# A minibinder on the strand edges of a DUF2634 protein

The binder covers a surface built mainly from the N-terminal and C-terminal stretches of a DUF2634 domain-containing protein from Clostridium septicum. These offer exposed backbone for strand pairing, flanked by hydrophobic and charged side chains. The 84-residue binder meets them with strands 1 and 2, helices 1 and 2, and nearby loops.

Target sequence: MKINDGFILLSKDKELLNGGNVEFSGDSIPNINYYSKSIFIDKHGERDTILLNSISHEGDYKVDSLRDELLANKTIGTISSETLFSNTDIDSIKDNLYFCFEYKTTNNEKKEIVVKLDVNEVNLNSVNLVSN

Starting binder: GLSDLLDDILLPLDGNDGDLLSISFEFEESDDDVVLYINYKSPNPENEESDKRLVRSIAKVLKEILSDRVKEIYGRKKFRVKIQ

All structures and outcomes here are computed predictions, plausible but not confirmed by measurement. Each trial modifies the incumbent, the best design so far, and is compared with it.

## Strand 1 and its flanking loops

Trial 1. According to the structural model, L10F+L11W+L13I greatly decreases binding. In the starting design, binder L10 rests on target F7, binder L11 on target I8, L10, V119 and E121, and binder L13 among target G6, F7, I8, L97 and V119. The variant cannot be placed reliably. Bulkier or differently branched side chains may fit this strand poorly, but no single substitution can be blamed.

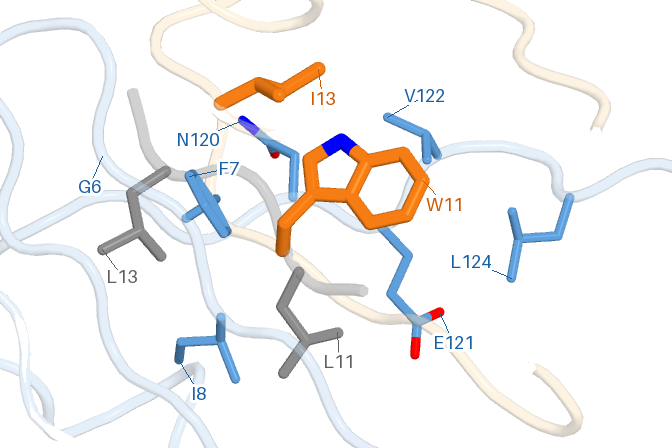
L13I and L11W near target G6, F7, I8 and E121, with old side chains gray, new ones orange and target residues blue. These views use one predicted model apiece and draw its polar contacts as dashes; only those that persist from model to model count as bonds in the text.

Trial 2. Relative to the incumbent, I9W+L11F+E29A makes the predicted interaction weaker. Binder W9 trades target I90 for N123, binder F11 reaches additionally to target I90, K94 and N120, and binder A29 stops pairing with target V130. Hydrogen bonds from binder D8 and N16 also disappear. The wider aromatic contact apparently does not make up for the losses.

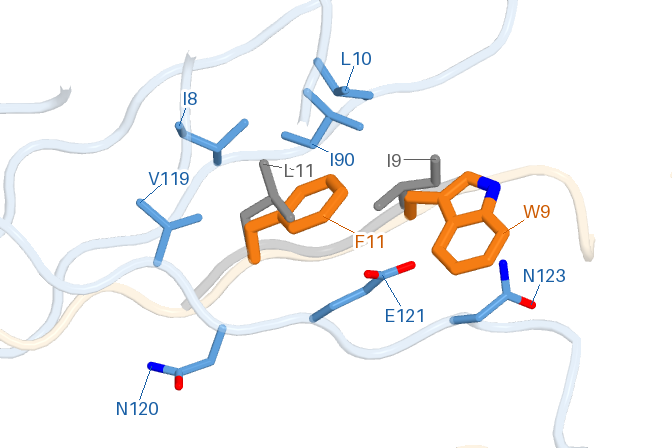
L11F and I9W with target I8, L10, I90, E121 and N123.

Trial 3. Predicted binding verdict for G15N: steady. The glycine only grazes the target, whereas asparagine hydrogen-bonds to the backbone of target M1 and I3. However, binder N16 loses its own bond to target I3, and binder D14 and D17 approach the like-charged target D118. Gains and costs may cancel, and the substitution is not kept.

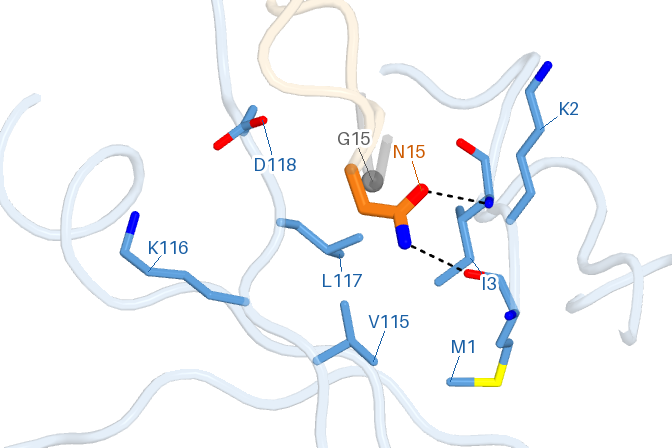
G15N with target M1, K2, I3, V115 and D118.

Trial 4. Swap in L20E and the design ends up a weaker binder in the model. Binder L20 leans on target N120, while glutamate finds no lasting partner. A charged side chain probably prefers water to covering this patch. The starting design remains the incumbent.

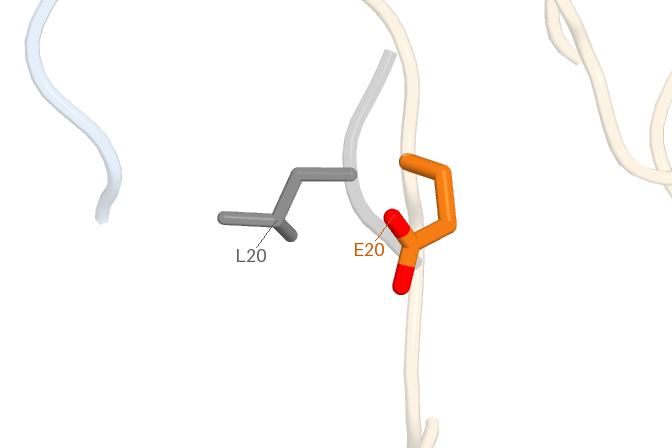
L20E, with the old binder laid onto the new pose and no target residue near enough to draw.

## Strand 2 and the register of strand 1

Trial 5. The E29L variant's computed binding outperforms the incumbent's. Binder E29 pairs with the backbone of target V130 and N132, whereas leucine merely brushes target V130 and S131, so local contacts do not explain the gain. The whole pose moves: binder S3 and L5 now hydrogen-bond to target K12, and binder L10 pairs with target I8. E29L is carried forward.

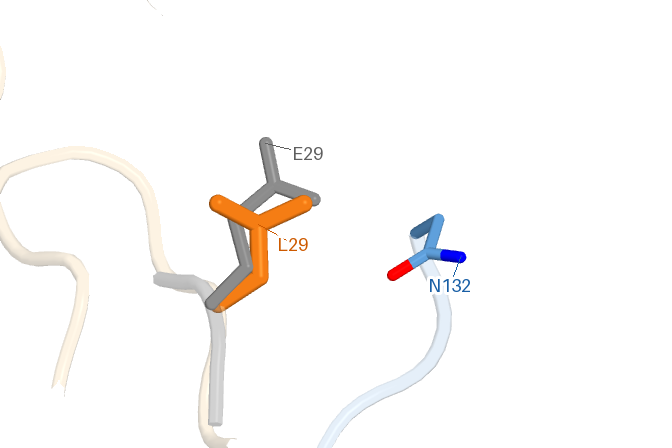
E29L near target N132, with the old binder laid onto the new pose.

Trial 6. L10R+D14V+G15K+E26A is predicted to leave the binder better able to bind. The pose moves again, changing the register, or which residues face each other across the strands. Binder R10 pairs with target L10 instead of I8 and forms salt bridges with target D91 and E121. Where binder D14 touched target N4, V14 enters the hydrophobic pocket around target F7, I8 and L97, originally filled by binder L13. Binder K15 gains backbone pairing with target D118, while binder position 26 releases target L129.

Both charge and hydrophobicity look well matched, though no substitution is isolated. The whole set joins the incumbent.

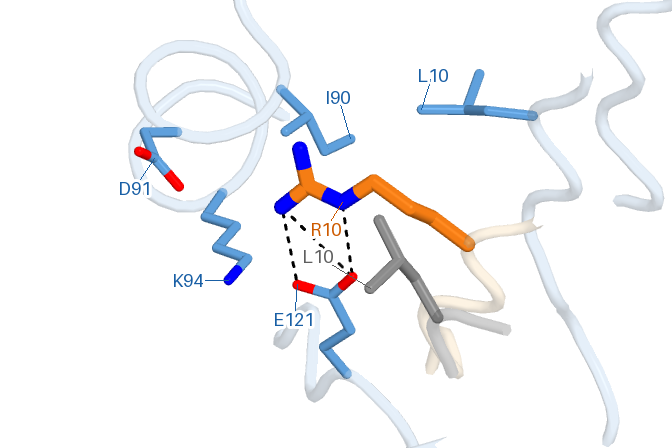
L10R with target L10, I90, D91, K94 and E121, the old binder laid onto the new pose.

## Around the hydrophobic pocket

Trial 7. According to the model, K15H+N16G+A26V decreases binding. Binder H15 keeps the pairing with target D118, and binder V26 stays marginal. Binder N16 had bonded to the backbone of target M1 and I3; glycine instead makes a backbone bond to target D5, which loses its salt bridge with binder R53. Removing the amide and loosening the loop may both contribute.

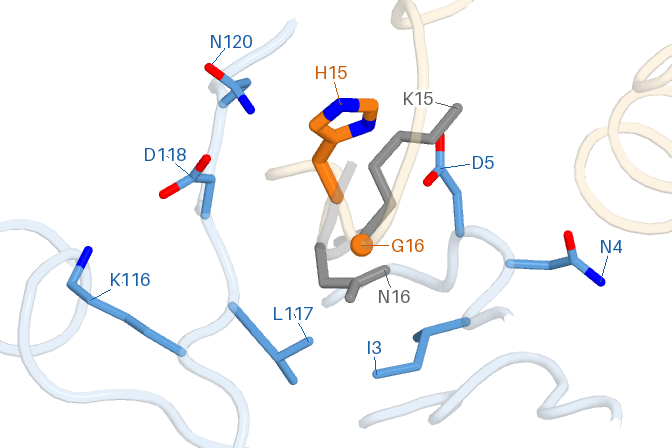
N16G and K15H with target I3, N4, D5 and D118.

Trial 8. Compared with the incumbent, L13P makes the modelled interaction far weaker. Like leucine, the proline pairs with target N120 and touches target V122, so its own contacts do not explain the drop. Further along, binder R10 loses its salt bridge to target D91 and binder I9 leaves target L9, suggesting an effect passed along the strand in this sequence context.

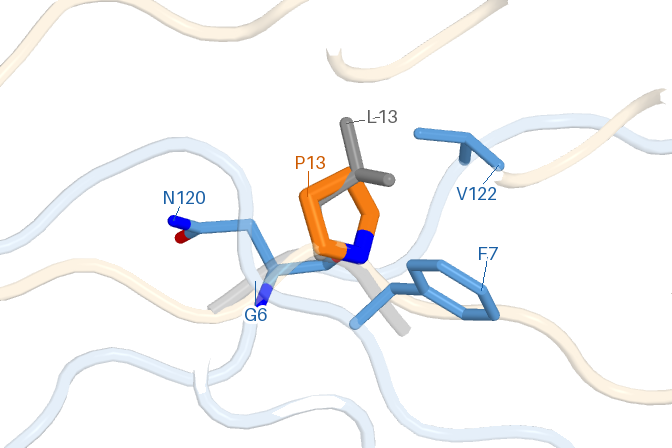
L13P with target G6, F7, N120 and V122.

Trial 9. Computed binding verdict for V14F+L20M+F27N+L54S: steady. Binder F14 extends beyond valine's contacts to target L17, G19, I39 and V119, and binder M20 spreads from target N120 to D118 and V119. Meanwhile, binder N27 changes backbone partners and no longer lies against target V127, and binder S54 gives up target F7. Burial gained in one place may be lost in another. Nothing is kept.

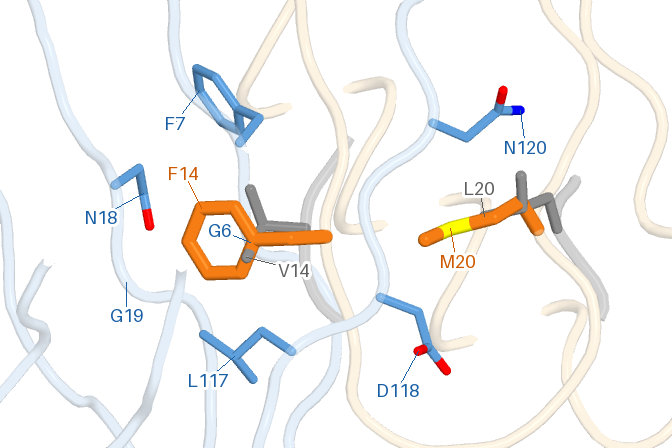
V14F and L20M with target F7, G19, L117, D118 and N120.

## The helices and the central strand

Trial 10. With S3I+R10W+L11Y swapped in, the design is expected to be a much weaker binder. Binder position 3 remains peripheral. Tryptophan cannot replace arginine's salt bridges, and in a shifted pose it lies on target L124. Binder Y11 leaves target F7, L9 and V122 for target L10, and binder P12 unpairs from target I8. The central strand seems to have lost its alignment.

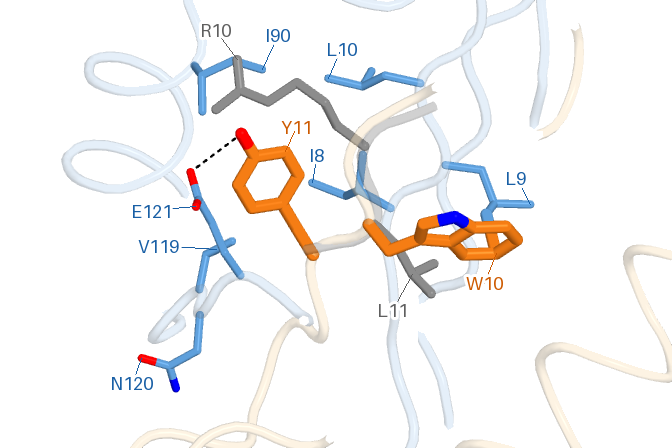
R10W and L11Y with target I8, L9, L10, I90 and E121.

Trial 11. The E48L variant's predicted binding parallels the incumbent's. Neither side chain at this helix 2 position touches the target consistently, which probably explains why removing the charge matters so little. The binder retains E48.

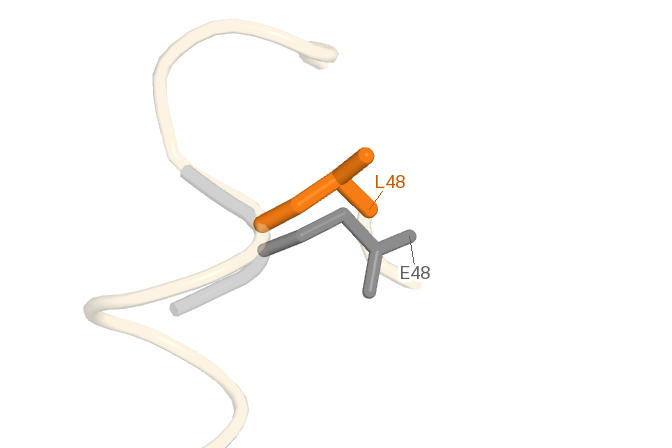
E48L, with no target residue close enough to be shown.

Trial 12. L11Y+P12Y+N16K is predicted to leave the binder far less able to bind. The tyrosines preserve backbone pairing with target V122 and I8 and touch more of the target than their predecessors. Yet binder R10 loses its salt bridge with target D91, and binder K16 lacks asparagine's side-chain bonds to target M1 and I3. Added bulk may be displacing more useful polar contacts.

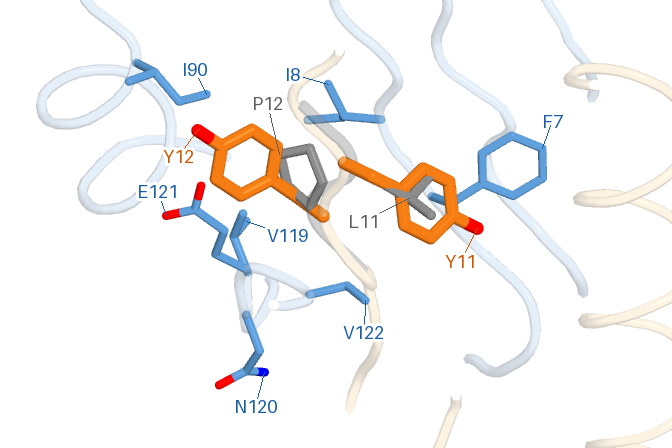
P12Y and L11Y with target F7, I8, I90, E121 and V122.

Trial 13. In the structural model, S3I+R10V+E28S+R69H sharply decreases binding. No dependable pose emerges, so only the old contacts offer clues. Binder S3 and E28 hardly reach the target, but binder R10 bridges to target D91 and E121, and binder R69 to target D13. Losing these arginines is a plausible cause.

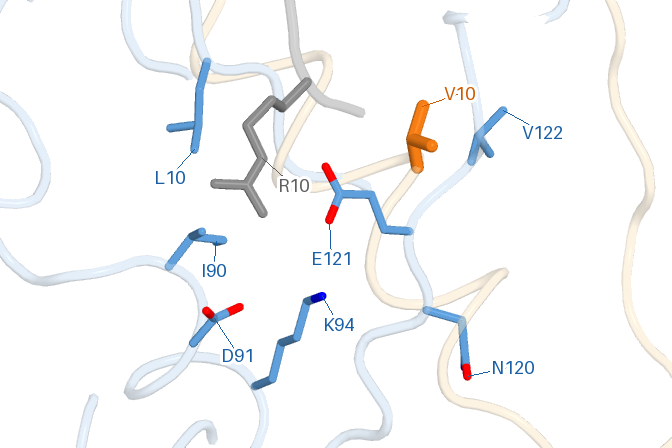
R10V, laid onto the earlier design's pose, with target L10, I90, D91 and E121.

Trial 14. Relative to the incumbent, S3E makes the computed interaction neither stronger nor weaker. Serine skims target L129, while glutamate rests against target V127 without a charged partner. This part of helix 1 appears to contribute little, and the serine stays.

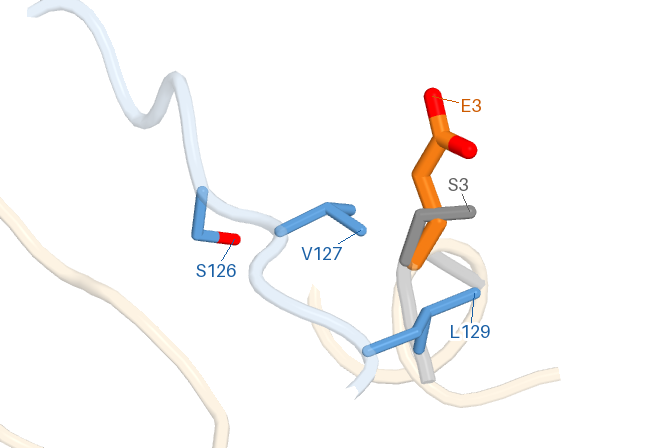
S3E with target S126, V127 and L129.

Trial 15. Modelled binding verdict for L11Y+P12M+N16Y+R53K: greatly worsened. The strand slips, so that binder Y11 pairs with target L10 rather than V122, and binder M12 with target V122 rather than I8. Binder R10 parts from target D91, binder Y16 touches target I3 without asparagine's hydrogen bonds, and binder K53 drops the salt bridge to target D5. Any of these changes could contribute.

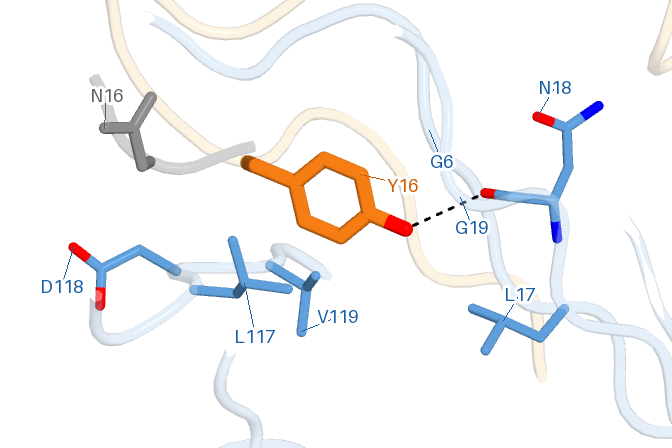
N16Y with target G6, L17, N18, L117 and D118.

## Along the target's C-terminal stretch

Trial 16. Swap in P12K+L13P+L20F and the design ends up a stronger predicted binder. Binder K12 retains proline's contacts with target I8, I90 and V119 and adds a salt bridge to target E121. Binder P13 still pairs with target N120, while binder F20 covers target D118 and V119 as well as N120.

L13P was very costly alone, so its companions apparently offset or accommodate it, and here binder R10 keeps its bridge to target D91. The set is carried forward together.

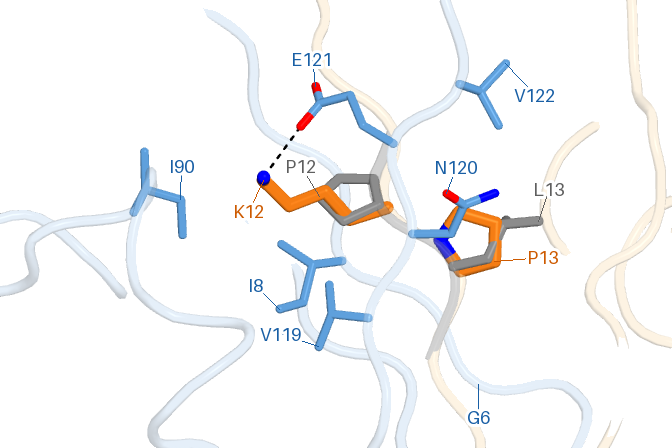
P12K and L13P with target I8, I90, N120, E121 and V122.

Trial 17. The S3T+A26R+E28Q variant's expected binding matches the incumbent's. Binder position 3 still has no stable contact. Binder R26 and Q28 sit more loosely than the old residues did on target N128 and V130, and binder E64 loses its salt bridge with target K14. These outer contacts seem dispensable, and the incumbent stands.

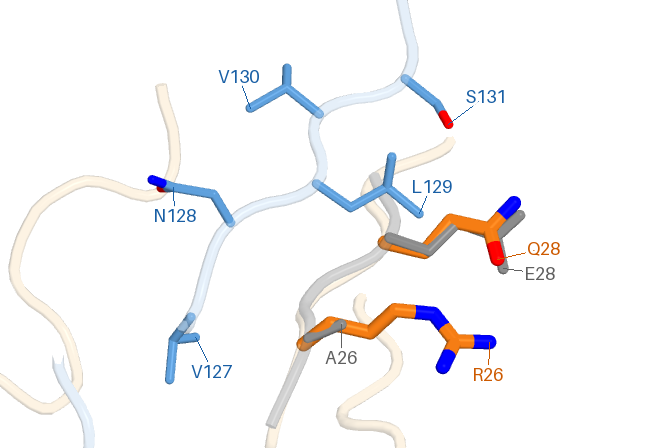
A26R and E28Q with target V127, N128, L129 and V130.

Trial 18. F27V+L29Q+V61K is predicted to leave the binder about as able to bind as before. Binder V27 loses phenylalanine's contact with target V127 and its pairing with target N128 and V130, while binder position 29 stays marginal. Binder K61 leaves target L9 but still lies on target F7 and L16, presumably through its hydrocarbon stem. The substitutions are not kept.

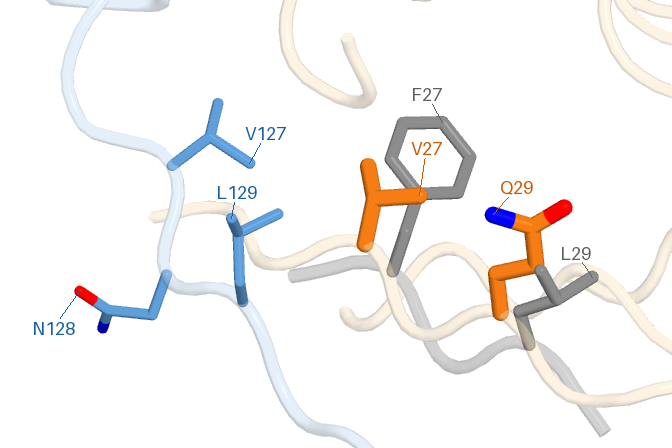
F27V and L29Q with target V127, N128 and L129.

## The whole interface

The best design comes from trial 16. It carries L10R+P12K+L13P+D14V+G15K+L20F+E26A+E29L and is predicted to bind far better than the start, with a confidently modelled interface.

Final binder: GLSDLLDDIRLKPVKNDGDFLSISFAFELSDDDVVLYINYKSPNPENEESDKRLVRSIAKVLKEILSDRVKEIYGRKKFRVKIQ

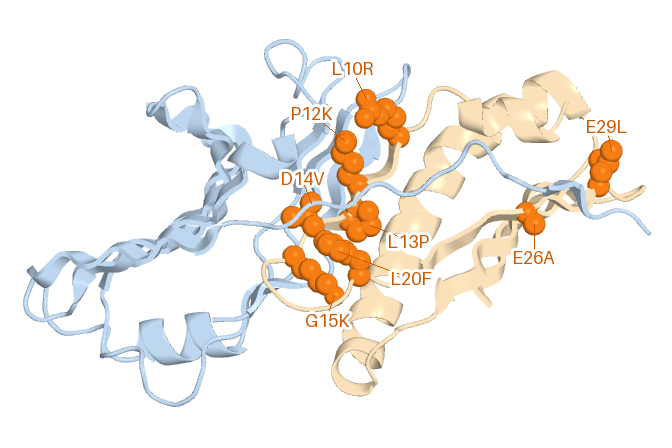
The final complex, with the target pale blue, the binder pale orange and side chains that differ from the start as orange spheres.

The predictions favor a binder whose residues 10 to 15 pair alternately with the target's N-terminal and C-terminal stretches. In the final register, they favor arginine at binder position 10, beside target D91 and E121. Every large setback after R10 arrives involves replacing it or losing its bridge to target D91. Binder position 11 suits leucine against target F7, and binder position 14 suits a hydrophobic side chain in the pocket by target I8 and L97. Binder K12, P13 and F20 are favored as a group.

Around this core, the modelled interface is supported by binder N16, whose amide bonds to the target's N-terminal backbone, by helix 2's nonpolar face over target F7 and L9, and by binder R53 and R69 opposite target D5 and D13. Binder positions 3 and 48 and the far end of strand 2 appear more tolerant.

The predictions argue against glutamate at binder position 20, L13P alone, and combinations that remove binder R10 or N16. Every variant with an aromatic residue at binder position 11 also fares worse, although none tests it alone. Above all, they favor preserving the central strand's pairing and its charge partners over simply adding bulk.